# Reading an antibody interface on an ABM domain, one replacement at a time

The target is an ABM domain-containing protein from bacteria.

Target sequence: MVIEIATIYVKEEAEVEFVTDFAKGLEVLNRQPGCQGLRWGKRVEPELAYVLEVEWTNIEDHFNFRGTEDYVTFGGFFRQYLSQPPEVVHFEPDN

Starting design, an antibody Fv with residues numbered sequentially along each chain (H: heavy, L: light): VH: EVKLEESGGGLVQPGGSMKLSCAASGFIFSAFAMDWVRQSPEKGLEWVAEITDGLEGYAIHYAESVKGRFTVSRDDSKSSVYLQMNSLRAEDTGIYYCSGLIFYYWGQGTLVTVSA VL: QVVLTQSPGIMSASPGEKVTITCSASSSAYNMYWFQQKPGTSPKLWIYSASHLMSGVPARFRGSGSGTSYSLTISRMEAEDAATYYCQQHNWDSHTFGGGTKLEIK

The predicted pose of the binder on its target:
Amino acid sequence: MVIEIATIYVKEEAEVEFVTDFAKGLEVLNRQPGCQGLRWGKRVEPELAYVLEVEWTNIEDHFNFRGTEDYVTFGGFFRQYLSQPPEVVHFEPDN
Amino acid sequence: EVKLEESGGGLVQPGGSMKLSCAASGFIFSAFAMDWVRQSPEKGLEWVAEITDGLEGYAIHYAESVKGRFTVSRDDSKSSVYLQMNSLRAEDTGIYYCSGLIFYYWGQGTLVTVSA
Amino acid sequence: QVVLTQSPGIMSASPGEKVTITCSASSSAYNMYWFQQKPGTSPKLWIYSASHLMSGVPARFRGSGSGTSYSLTISRMEAEDAATYYCQQHNWDSHTFGGGTKLEIK
Repeated sequence: MVIEIATIYVKEEAEVEFVTDFAKGLEVLNRQPGCQGLRWGKRVEPELAYVLEVEWTNIEDHFNFRGTEDYVTFGGFFRQYLSQPPEVVHFEPDN
Repeated sequence: EVKLEESGGGLVQPGGSMKLSCAASGFIFSAFAMDWVRQSPEKGLEWVAEITDGLEGYAIHYAESVKGRFTVSRDDSKSSVYLQMNSLRAEDTGIYYCSGLIFYYWGQGTLVTVSA
Repeated sequence: QVVLTQSPGIMSASPGEKVTITCSASSSAYNMYWFQQKPGTSPKLWIYSASHLMSGVPARFRGSGSGTSYSLTISRMEAEDAATYYCQQHNWDSHTFGGGTKLEIK
């Protein structure tokens, strides 16, 4: 089991639209094979960013998602609102 | 119709440099990772490099055999991916393919020959 | 990086024979892909995620395996199945191929 952490940088003028549309996109992500759960929220620290946490059964389930039509649909909900590319890491939780 | 077209191959001497290009059409190029794969009679298919889409952070990965010598890049506005190859060796000889959508789409390849 | 070893390197099969091609990984692998390649053409993705046939792949093909041991099986060899087959594994940061198996019709 691995945890994906994505830091998502959002244009200030588009935050309201991002929150609405990203939530719709997360419905697509939530039903993907190997997605065991997700949560997200606004980062407390400056600059404007949101953090998405996804629990994957295997890191390869995230890789497989990248090759699907659903991945294009997911990104299409919100990519126009981003101020820069997201930062994505994975870790294996100790507990 | 998806189309990937490699170009820039040819004959080069050992130690030389060459830049390959791949022009894509028929799909949303900016949404997908792009890869370079080469093929030779001795080794068959060999993955060379990956550059991910912007949603995955434009992450870059290389095969150990080319790390430090090759540079992959992309230009989403031109729907193109590139491979800069430096310090070329005889073992880099082969057909170079670009591939997309996690190896679902392949170009026809461009031949690179590294020979004195 | 994960090393994939395909076996056999070359084989022949008569029409109607069952064919099995193996792919062994040096460490646990996921998302095993199989490619078919005929002379003078680019590789074609044939099987993805170890066992899922690409659209248009005949039902006589089967992929199976997990961990370090994978196989591609043809239940009844046909002449059009003569090709070179490659396995490929996907770690997050590498996508290594096996050495290939040349399958000939006899």

Every structure and every binding outcome here comes from a structure prediction model; no assay has measured any of it.

## The second heavy-chain loop, CDR-H2

Problem: The starting design is the first working design, and the model does not settle on any placement for it against the target. What H:G57 touches is therefore unknown. This glycine sits in CDR-H2, and the replacement gives it a small polar side chain. Determine whether binding rises after H:G57S.

Solution: No, predicted binding falls, and the working design keeps H:G57. The variant has no settled placement either, so there are no contacts to explain the loss. Serine is only a little larger than glycine, but it does take away some of the backbone freedom that glycine allows.

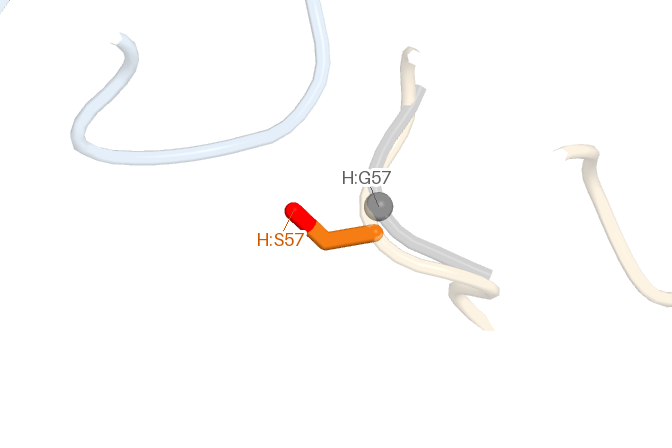
Close-up of H:G57S, with the old side chain in gray and the new one in orange, the old binder laid onto the new pose; no target residue (these would be blue) is close enough to be drawn. These views use one predicted model apiece and draw its polar contacts as dashes; the description keeps to bonds found in a majority of the models.

Problem: H:G54 lies in the same loop, and its partners on the target are just as uncertain. The replacement swaps the most flexible residue for the most rigid one. Should I prioritize H:G54P when choosing which binders to make?

Solution: No, deprioritize it; binding is predicted to fall. The working design stays as it was. Proline may hold the loop in a shape that suits the target poorly, but with no reliable pose before or after, that is only a guess from general chemistry.

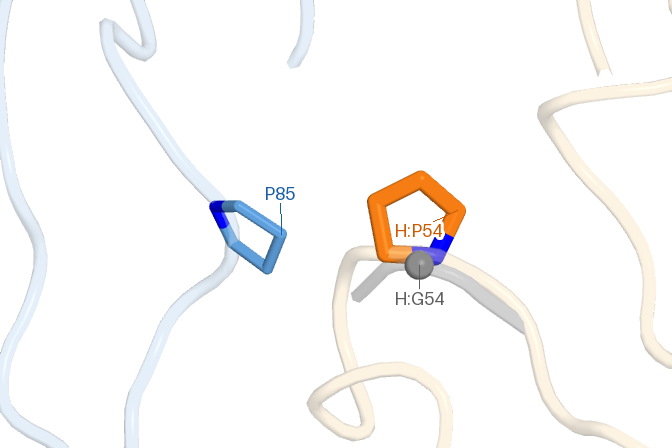
Close-up of H:G54P, with the target's P85 drawn.

Problem: Next to that glycine is H:L55, a greasy side chain in CDR-H2 whose contacts are still undefined. The replacement keeps it greasy but makes it shorter. Would you kindly tell me whether the H:L55V variant is a gain or a loss for binding, in your view?

Solution: Seemingly a loss, by the model's estimate, so H:L55 remains. Again no trustworthy contacts emerge. Valine's smaller reach could matter if this position has to fill a greasy pocket, an idea worth holding until a pose appears.

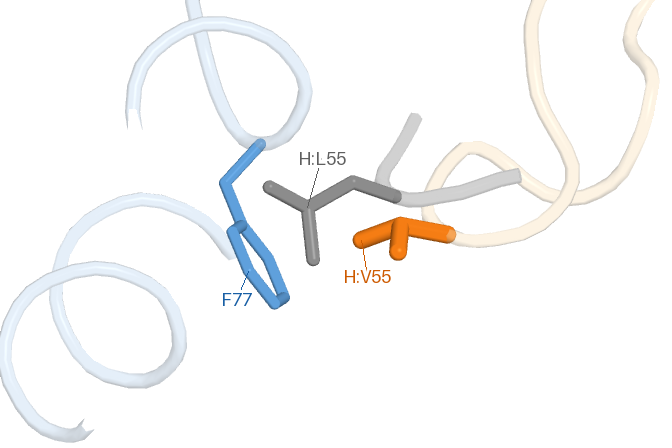
Close-up of H:L55V, the old binder laid onto the new pose, with the target's F77 drawn.

## CDR-L3, with CDR-H1 and CDR-H2

Problem: Three replacements now arrive together. H:A31L enlarges a small residue in CDR-H1, H:E50W trades an acid for a large aromatic in CDR-H2, and L:W92N trades a large aromatic for a small polar residue in CDR-L3. None of the three old residues has a dependable contact yet. Can you please tell me, is the triple variant better, worse, or the same as the working design for binding the target?

Solution: Worse, according to the prediction, and none of the three is kept. The model still finds no firm placement, so the contacts cannot say which replacement does the harm. The set removes a negative charge and a large aromatic at once, and either loss could contribute.

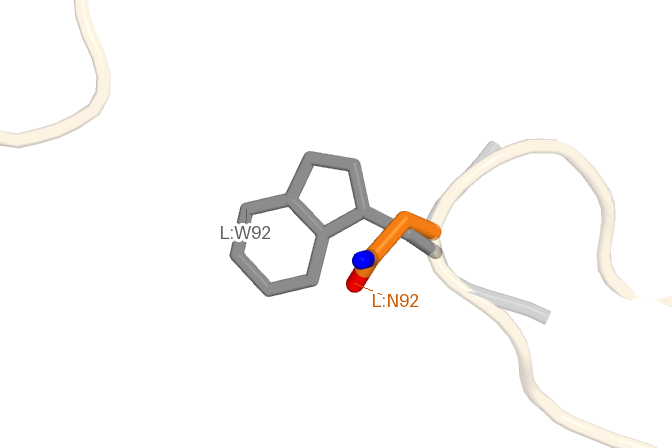
Close-up of L:W92N, the old binder laid onto the new pose; no target residue is close enough to be drawn.

Problem: Here L:W92 changes alone, to a smaller aromatic ring that is also more polar. What the tryptophan touches in the working design remains unresolved. Is L:W92H likely to strengthen binding?

Solution: No, it probably weakens it, as far as the model can tell, and L:W92 stays. The new histidine has no reliable contacts to report. Since only one residue changes, the predicted loss belongs to this position, and the likely reason is that histidine offers less greasy surface than tryptophan.

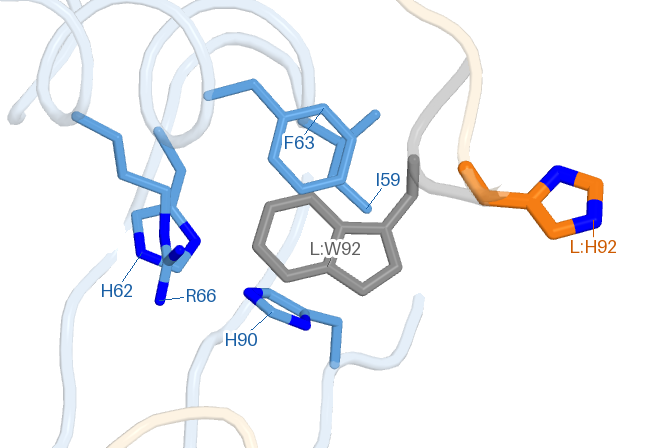
Close-up of L:W92H, with the target's I59, H62, F63, R66 and H90 drawn.

Problem: Another set of three follows. H:E56I turns an acid in CDR-H2 into a greasy residue, L:H90W puts a much bulkier aromatic into CDR-L3, and L:H95V replaces a ring in the same loop with a small greasy side chain. The old residues still lack defined partners. Determine whether binding rises after these three replacements.

Solution: No, it is predicted to fall, and the working design is unchanged. With no settled pose, the loss cannot be assigned to any one of them. Losing the charge of H:E56 and crowding CDR-L3 with a tryptophan are both plausible costs.

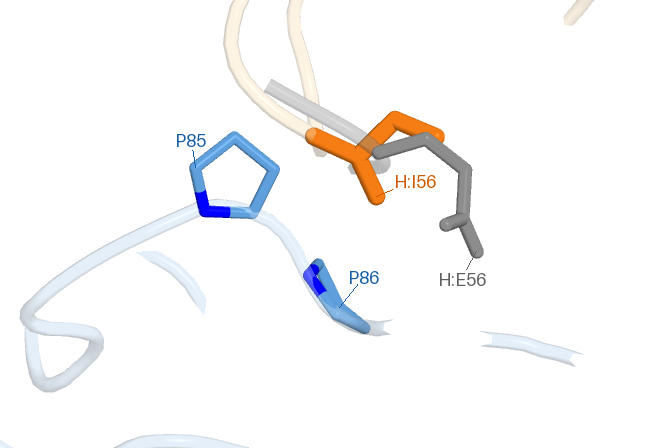
Close-up of H:E56I, the old binder laid onto the new pose, with the target's P85 and P86 drawn.

Problem: H:L55 comes up again, this time with a long, positively charged side chain in place of the greasy one. Its surroundings are as unclear as before. Should I prioritize H:L55K when choosing which binders to make?

Solution: No, deprioritize it; the model expects weaker binding. H:L55 is retained. There are no firm contacts to read, but valine and lysine both rank below leucine here, which fits a position that wants a greasy side chain of leucine's size.

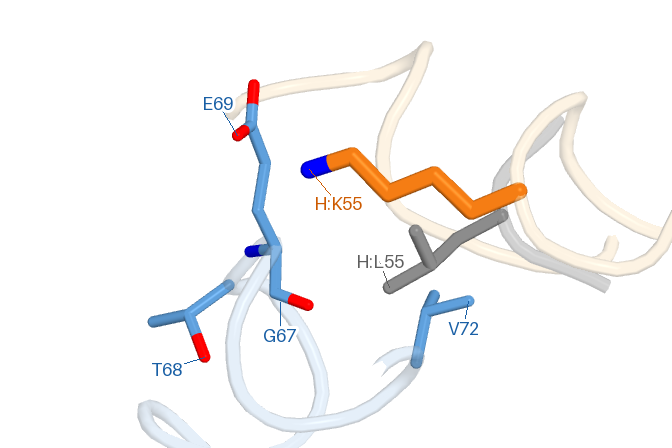
Close-up of H:L55K, the old binder laid onto the new pose, with the target's G67, T68, E69 and V72 drawn.

## The third heavy-chain loop, CDR-H3

Problem: H:Y104 sits in CDR-H3, and its contacts are undefined in the working design. The replacement exchanges an aromatic ring for a long, flexible side chain with a positive charge. Would you kindly tell me whether the H:Y104R variant is a gain or a loss for binding, in your view?

Solution: Seemingly a gain, and a large one in the prediction. H:Y104R joins the working design. The model now commits to a placement, in which the side chain of H:R104 hydrogen-bonds to the backbone of the target's G67 and lies against that residue. Arginine's length and its capacity for hydrogen bonding probably help it to reach this spot.

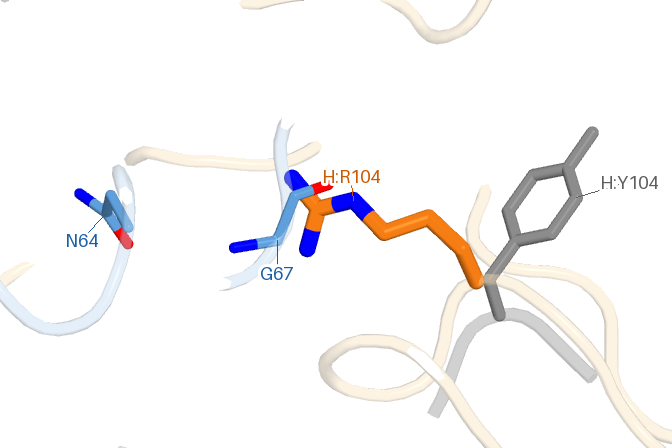
Close-up of H:Y104R, with the target's N64 and G67 drawn.

Problem: With a pose in hand, H:G57 can be seen in place: it only grazes the target's P85 and P86. The replacement puts a large aromatic ring there. Can you please tell me, is the H:G57F variant better, worse, or the same as the working design for binding the target?

Solution: Much worse, on the model's reckoning, and H:G57 stays. The confident placement disappears, so phenylalanine has no contacts to describe. A bulky ring probably does not fit where a glycine runs so close to two prolines.

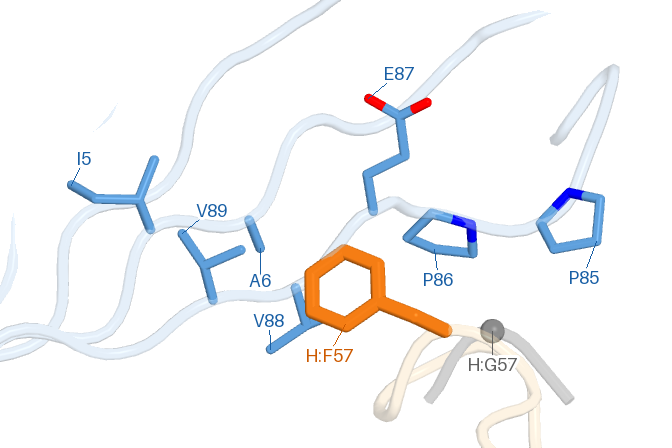
Close-up of H:G57F, the variant laid onto the earlier design's pose, with the target's I5, A6, P85, P86, E87, V88 and V89 drawn.

Problem: Three replacements are combined. H:G54K adds a long positive side chain to CDR-H2, where the glycine has only slight contact with the target's P85 and P86. H:R104K keeps the positive charge in CDR-H3 but changes the group that bonds to the backbone of the target's G67. L:Y30S shrinks a CDR-L1 tyrosine that rests against the target's I59 and E60. Is this combination likely to strengthen binding?

Solution: No, it probably weakens it, and the predicted drop is large. All three are set aside. The pose is lost, and the blame cannot be divided among them. One possible factor is that lysine, though charged like arginine, has fewer groups for hydrogen bonding.

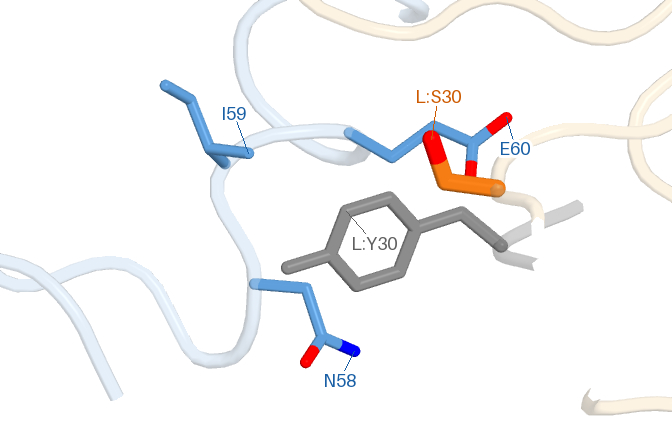
Close-up of L:Y30S, the variant laid onto the earlier design's pose, with the target's N58, I59 and E60 drawn.

## The light-chain loops

Problem: L:H90, in CDR-L3, lies against the target's F63. The replacement is greasy and no longer aromatic. Determine whether binding rises after L:H90L.

Solution: No, it falls in the prediction, and L:H90 is kept. The new leucine still meets the target's F63, so the local contact survives. The change shows up elsewhere: H:R104 loses its contacts with the target's G67, and beside the target's V72, H:F32 takes over from H:A31. The weaker result may follow from the lost arginine contact, though how a light-chain replacement causes that is not clear.

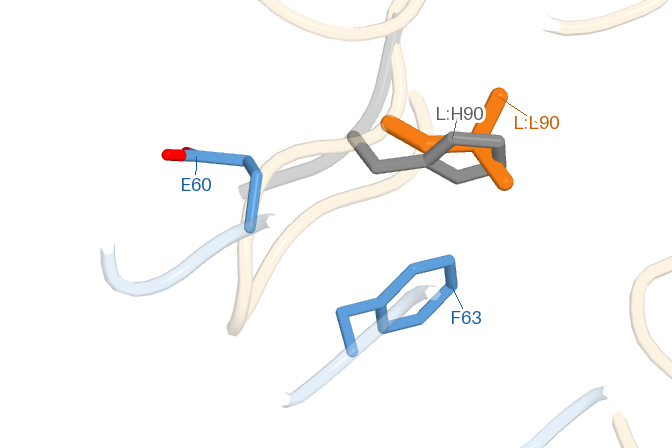
Close-up of L:H90L, with the target's E60 and F63 drawn.

Problem: This step has three replacements. H:D53E lengthens an acid in CDR-H2 that hydrogen-bonds to the target's Y71 and rests on it. L:N31G removes a CDR-L1 side chain from a residue that touches the target's E60 and bonds to it through its own backbone. L:S49Y puts a large aromatic in CDR-L2, where the serine hydrogen-bonds to the target's N64. Should I prioritize this set when choosing which binders to make?

Solution: No particular reason; predicted binding is about unchanged, and the set is not carried forward. H:E53 keeps the target's Y71 and adds a salt bridge with its R66. L:G31 is left with only a faint contact with E60, while L:Y49 now bonds to the target's D61 and leans on N64. Gains and losses may roughly cancel, but the set cannot show what each replacement does alone.

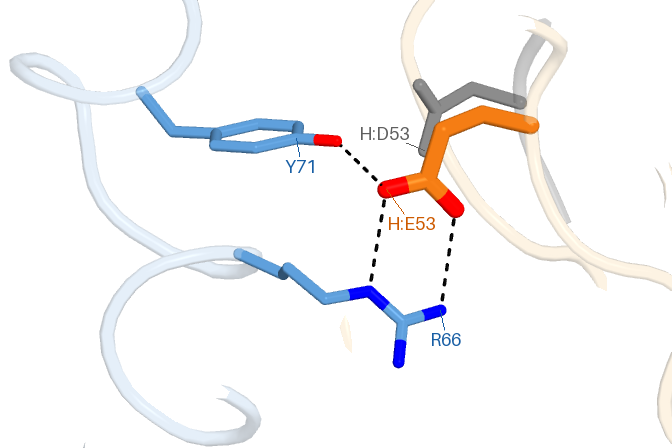
Close-up of H:D53E, with the target's R66 and Y71 drawn.

## Back to CDR-H3

Problem: H:R104 still bonds through its side chain to the backbone of the target's G67. This replacement removes the side chain altogether. Would you kindly tell me whether the H:R104G variant is a gain or a loss for binding, in your view?

Solution: Seemingly a loss, and the model makes it a large one. H:R104 is retained. Glycine has no lasting contact with the target, and neighbors let go too: H:L101 leaves the target's G67, H:I102 leaves R66 and H:A31 leaves V72. The arginine side chain probably helps to hold this whole region in place.

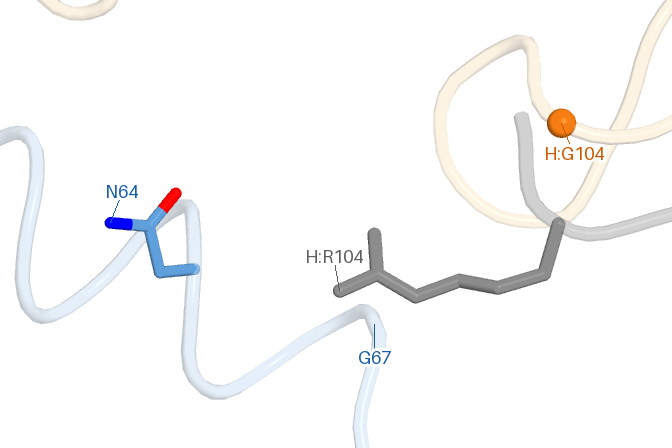
Close-up of H:R104G, with the target's N64 and G67 drawn.

Problem: The same arginine, with the same partner, now gives way to a shorter ring that can still form hydrogen bonds. Can you please tell me, is the H:R104H variant better, worse, or the same as the working design for binding the target?

Solution: Worse, and by a wide margin in the prediction, so the arginine stays. The model no longer commits to a placement. The ability to hydrogen-bond is evidently not enough here; histidine is probably too short to do what arginine does.

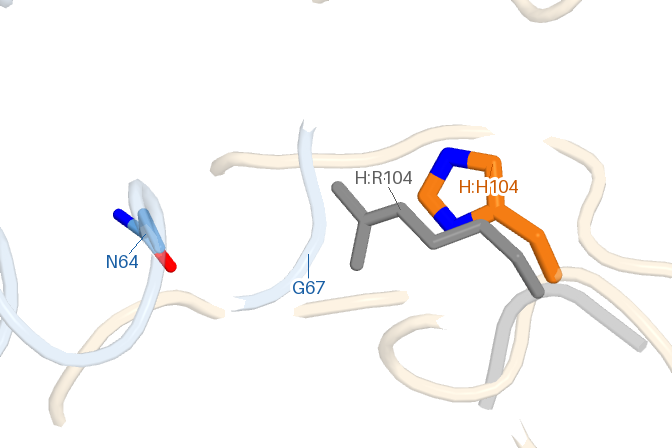
Close-up of H:R104H, the variant laid onto the earlier design's pose, with the target's N64 and G67 drawn.

## Back to CDR-H2

Problem: Three replacements each add bulk. H:G57L does so beside the target's P85 and P86, which the glycine just brushes. H:Y58W enlarges a ring resting on P85. H:L101F, over in CDR-H3, swaps a leucine lying against the target's G67 and V72 for an aromatic. Is this combination likely to strengthen binding?

Solution: No, it probably weakens it, with a large predicted loss, and none is adopted. The pose is gone, so the contacts cannot single out a culprit. Too much bulk in an already close fit is a reasonable suspicion.

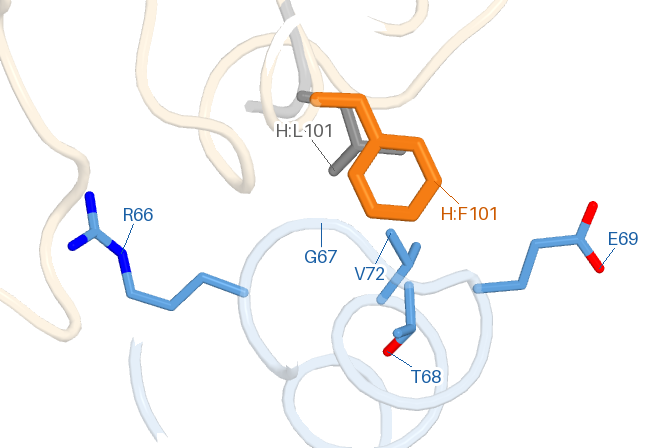
Close-up of H:L101F, the variant laid onto the earlier design's pose, with the target's R66, G67, T68, E69 and V72 drawn.

Problem: H:G57 is replaced alone once more, by a long, positively charged side chain. As before, the glycine has only a light touch on the target's P85 and P86. Determine whether binding rises after H:G57K.

Solution: No, it falls far in the prediction, and H:G57 remains. Once again the confident pose vanishes. Phenylalanine and lysine differ greatly in chemistry but share their size, so lack of room is the likelier explanation.

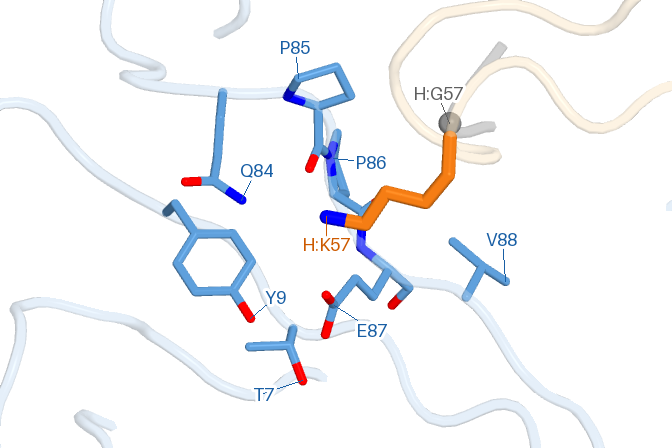
Close-up of H:G57K, the variant laid onto the earlier design's pose, with the target's T7, Y9, Q84, P85, P86, E87 and V88 drawn.

Problem: H:G54 also has just a slight contact with the target's P85 and P86. The replacement gives it a negatively charged side chain of moderate length. Should I prioritize H:G54E when choosing which binders to make?

Solution: Yes, prioritize it; binding is predicted to rise, a plain gain. H:G54E enters the working design. H:E54 forms a salt bridge with the target's R79, and the neighboring H:L55 now also rests on F74. Opposite charges attract, which probably accounts for much of the benefit.

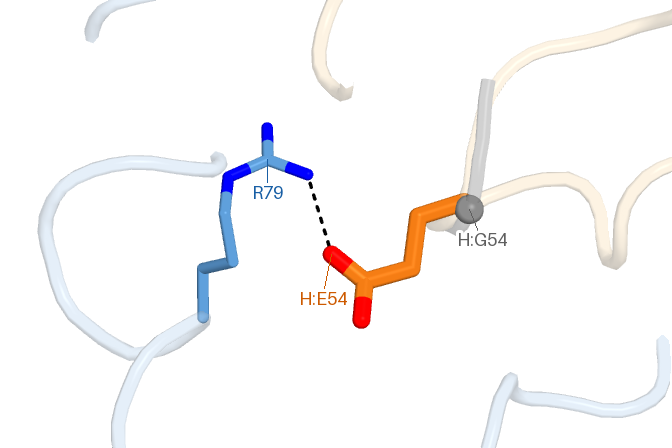
Close-up of H:G54E, with the target's R79 drawn.

## The first loops of both chains, and CDR-L3

Problem: Three replacements come as a set. H:F32Y adds a hydroxyl to a CDR-H1 ring that has only a marginal contact with the target's V72. L:Y30G strips the side chain from a CDR-L1 tyrosine that lies against the target's N58 and E60 and hydrogen-bonds to D61. L:D93Y puts an aromatic in place of a CDR-L3 acid that has no steady contact with the target. Would you kindly tell me whether this variant is a gain or a loss for binding, in your view?

Solution: Seemingly a gain, a plain one in the prediction, and all three join the working design. H:Y32 now sits firmly against the target's V72, which may help. L:G30 gives up its contacts, and L:Y93 makes no steady ones, so the contacts do not fully explain the improvement, nor can it be credited to one replacement.

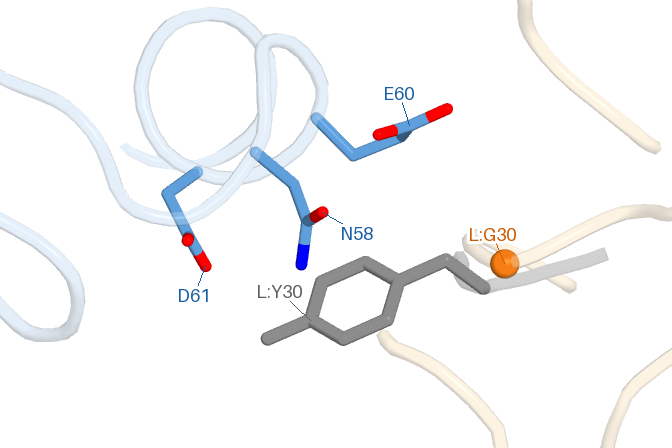
Close-up of L:Y30G, with the target's N58, E60 and D61 drawn.

## The whole interface

The last working design is the best overall, and it is predicted to bind far better than the starting one. It carries H:F32Y, H:G54E, H:Y104R, L:Y30G and L:D93Y.

Final design: VH: EVKLEESGGGLVQPGGSMKLSCAASGFIFSAYAMDWVRQSPEKGLEWVAEITDELEGYAIHYAESVKGRFTVSRDDSKSSVYLQMNSLRAEDTGIYYCSGLIFRYWGQGTLVTVSA VL: QVVLTQSPGIMSASPGEKVTITCSASSSAGNMYWFQQKPGTSPKLWIYSASHLMSGVPARFRGSGSGTSYSLTISRMEAEDAATYYCQQHNWYSHTFGGGTKLEIK

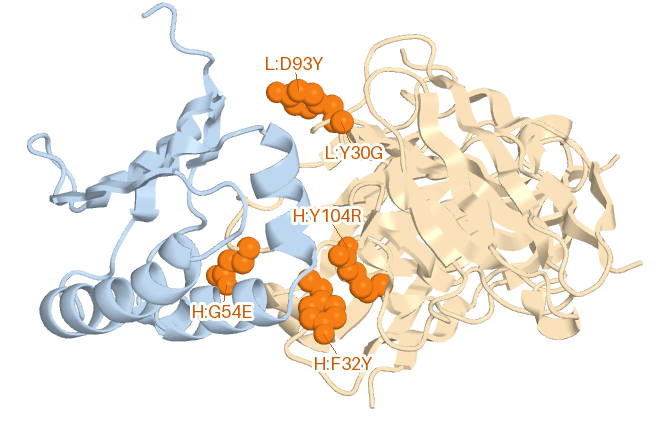
The whole final complex, with the target in pale blue, the binder in pale orange, and the side chains that differ from the start as orange spheres.

## What this target wants from a binder

The predictions favor a long, positively charged side chain at H:104, where arginine hydrogen-bonds to the backbone of the target's G67. Tyrosine, glycine and histidine all rank far lower there. Lysine also fails, but only alongside two other replacements, so its own effect is uncertain.

They favor acids in CDR-H2, facing the target's positive charges. H:E54 pairs with the target's R79, and its benefit is shown by a replacement made alone. H:E50 pairs with the target's R66, while H:D53 and H:E56 hydrogen-bond to Y71, and H:E56 also to H62. H:E56 does sit near the target's E4, a like charge, so its position is not ideal. Proline at H:54 ranks worse, and lysine there does so only within a set.

They favor leucine at H:55, which settles among the target's Y71, F74, G75 and F78. Valine and lysine both rank lower, though those were tried before any pose was settled. In CDR-H3, H:L101 and H:I102 add greasy contact around the target's G67 and F63.

On the light chain, they favor tryptophan at L:92, which reaches the target's I59, H62, F63, R66 and H90; histidine there ranks worse. L:H90 also seems worth keeping, since leucine lowers the prediction even while still touching F63. L:Y33 and L:H95 meet that same phenylalanine, and L:S49 hydrogen-bonds to N64.

The clearest thing to avoid is a side chain at H:57. Serine, phenylalanine and lysine each rank lower on their own, the two large ones by far, and leucine fares no better within a set. Position L:30 remains open: serine appears in a set that loses and glycine in one that gains, so neither shows what that position needs.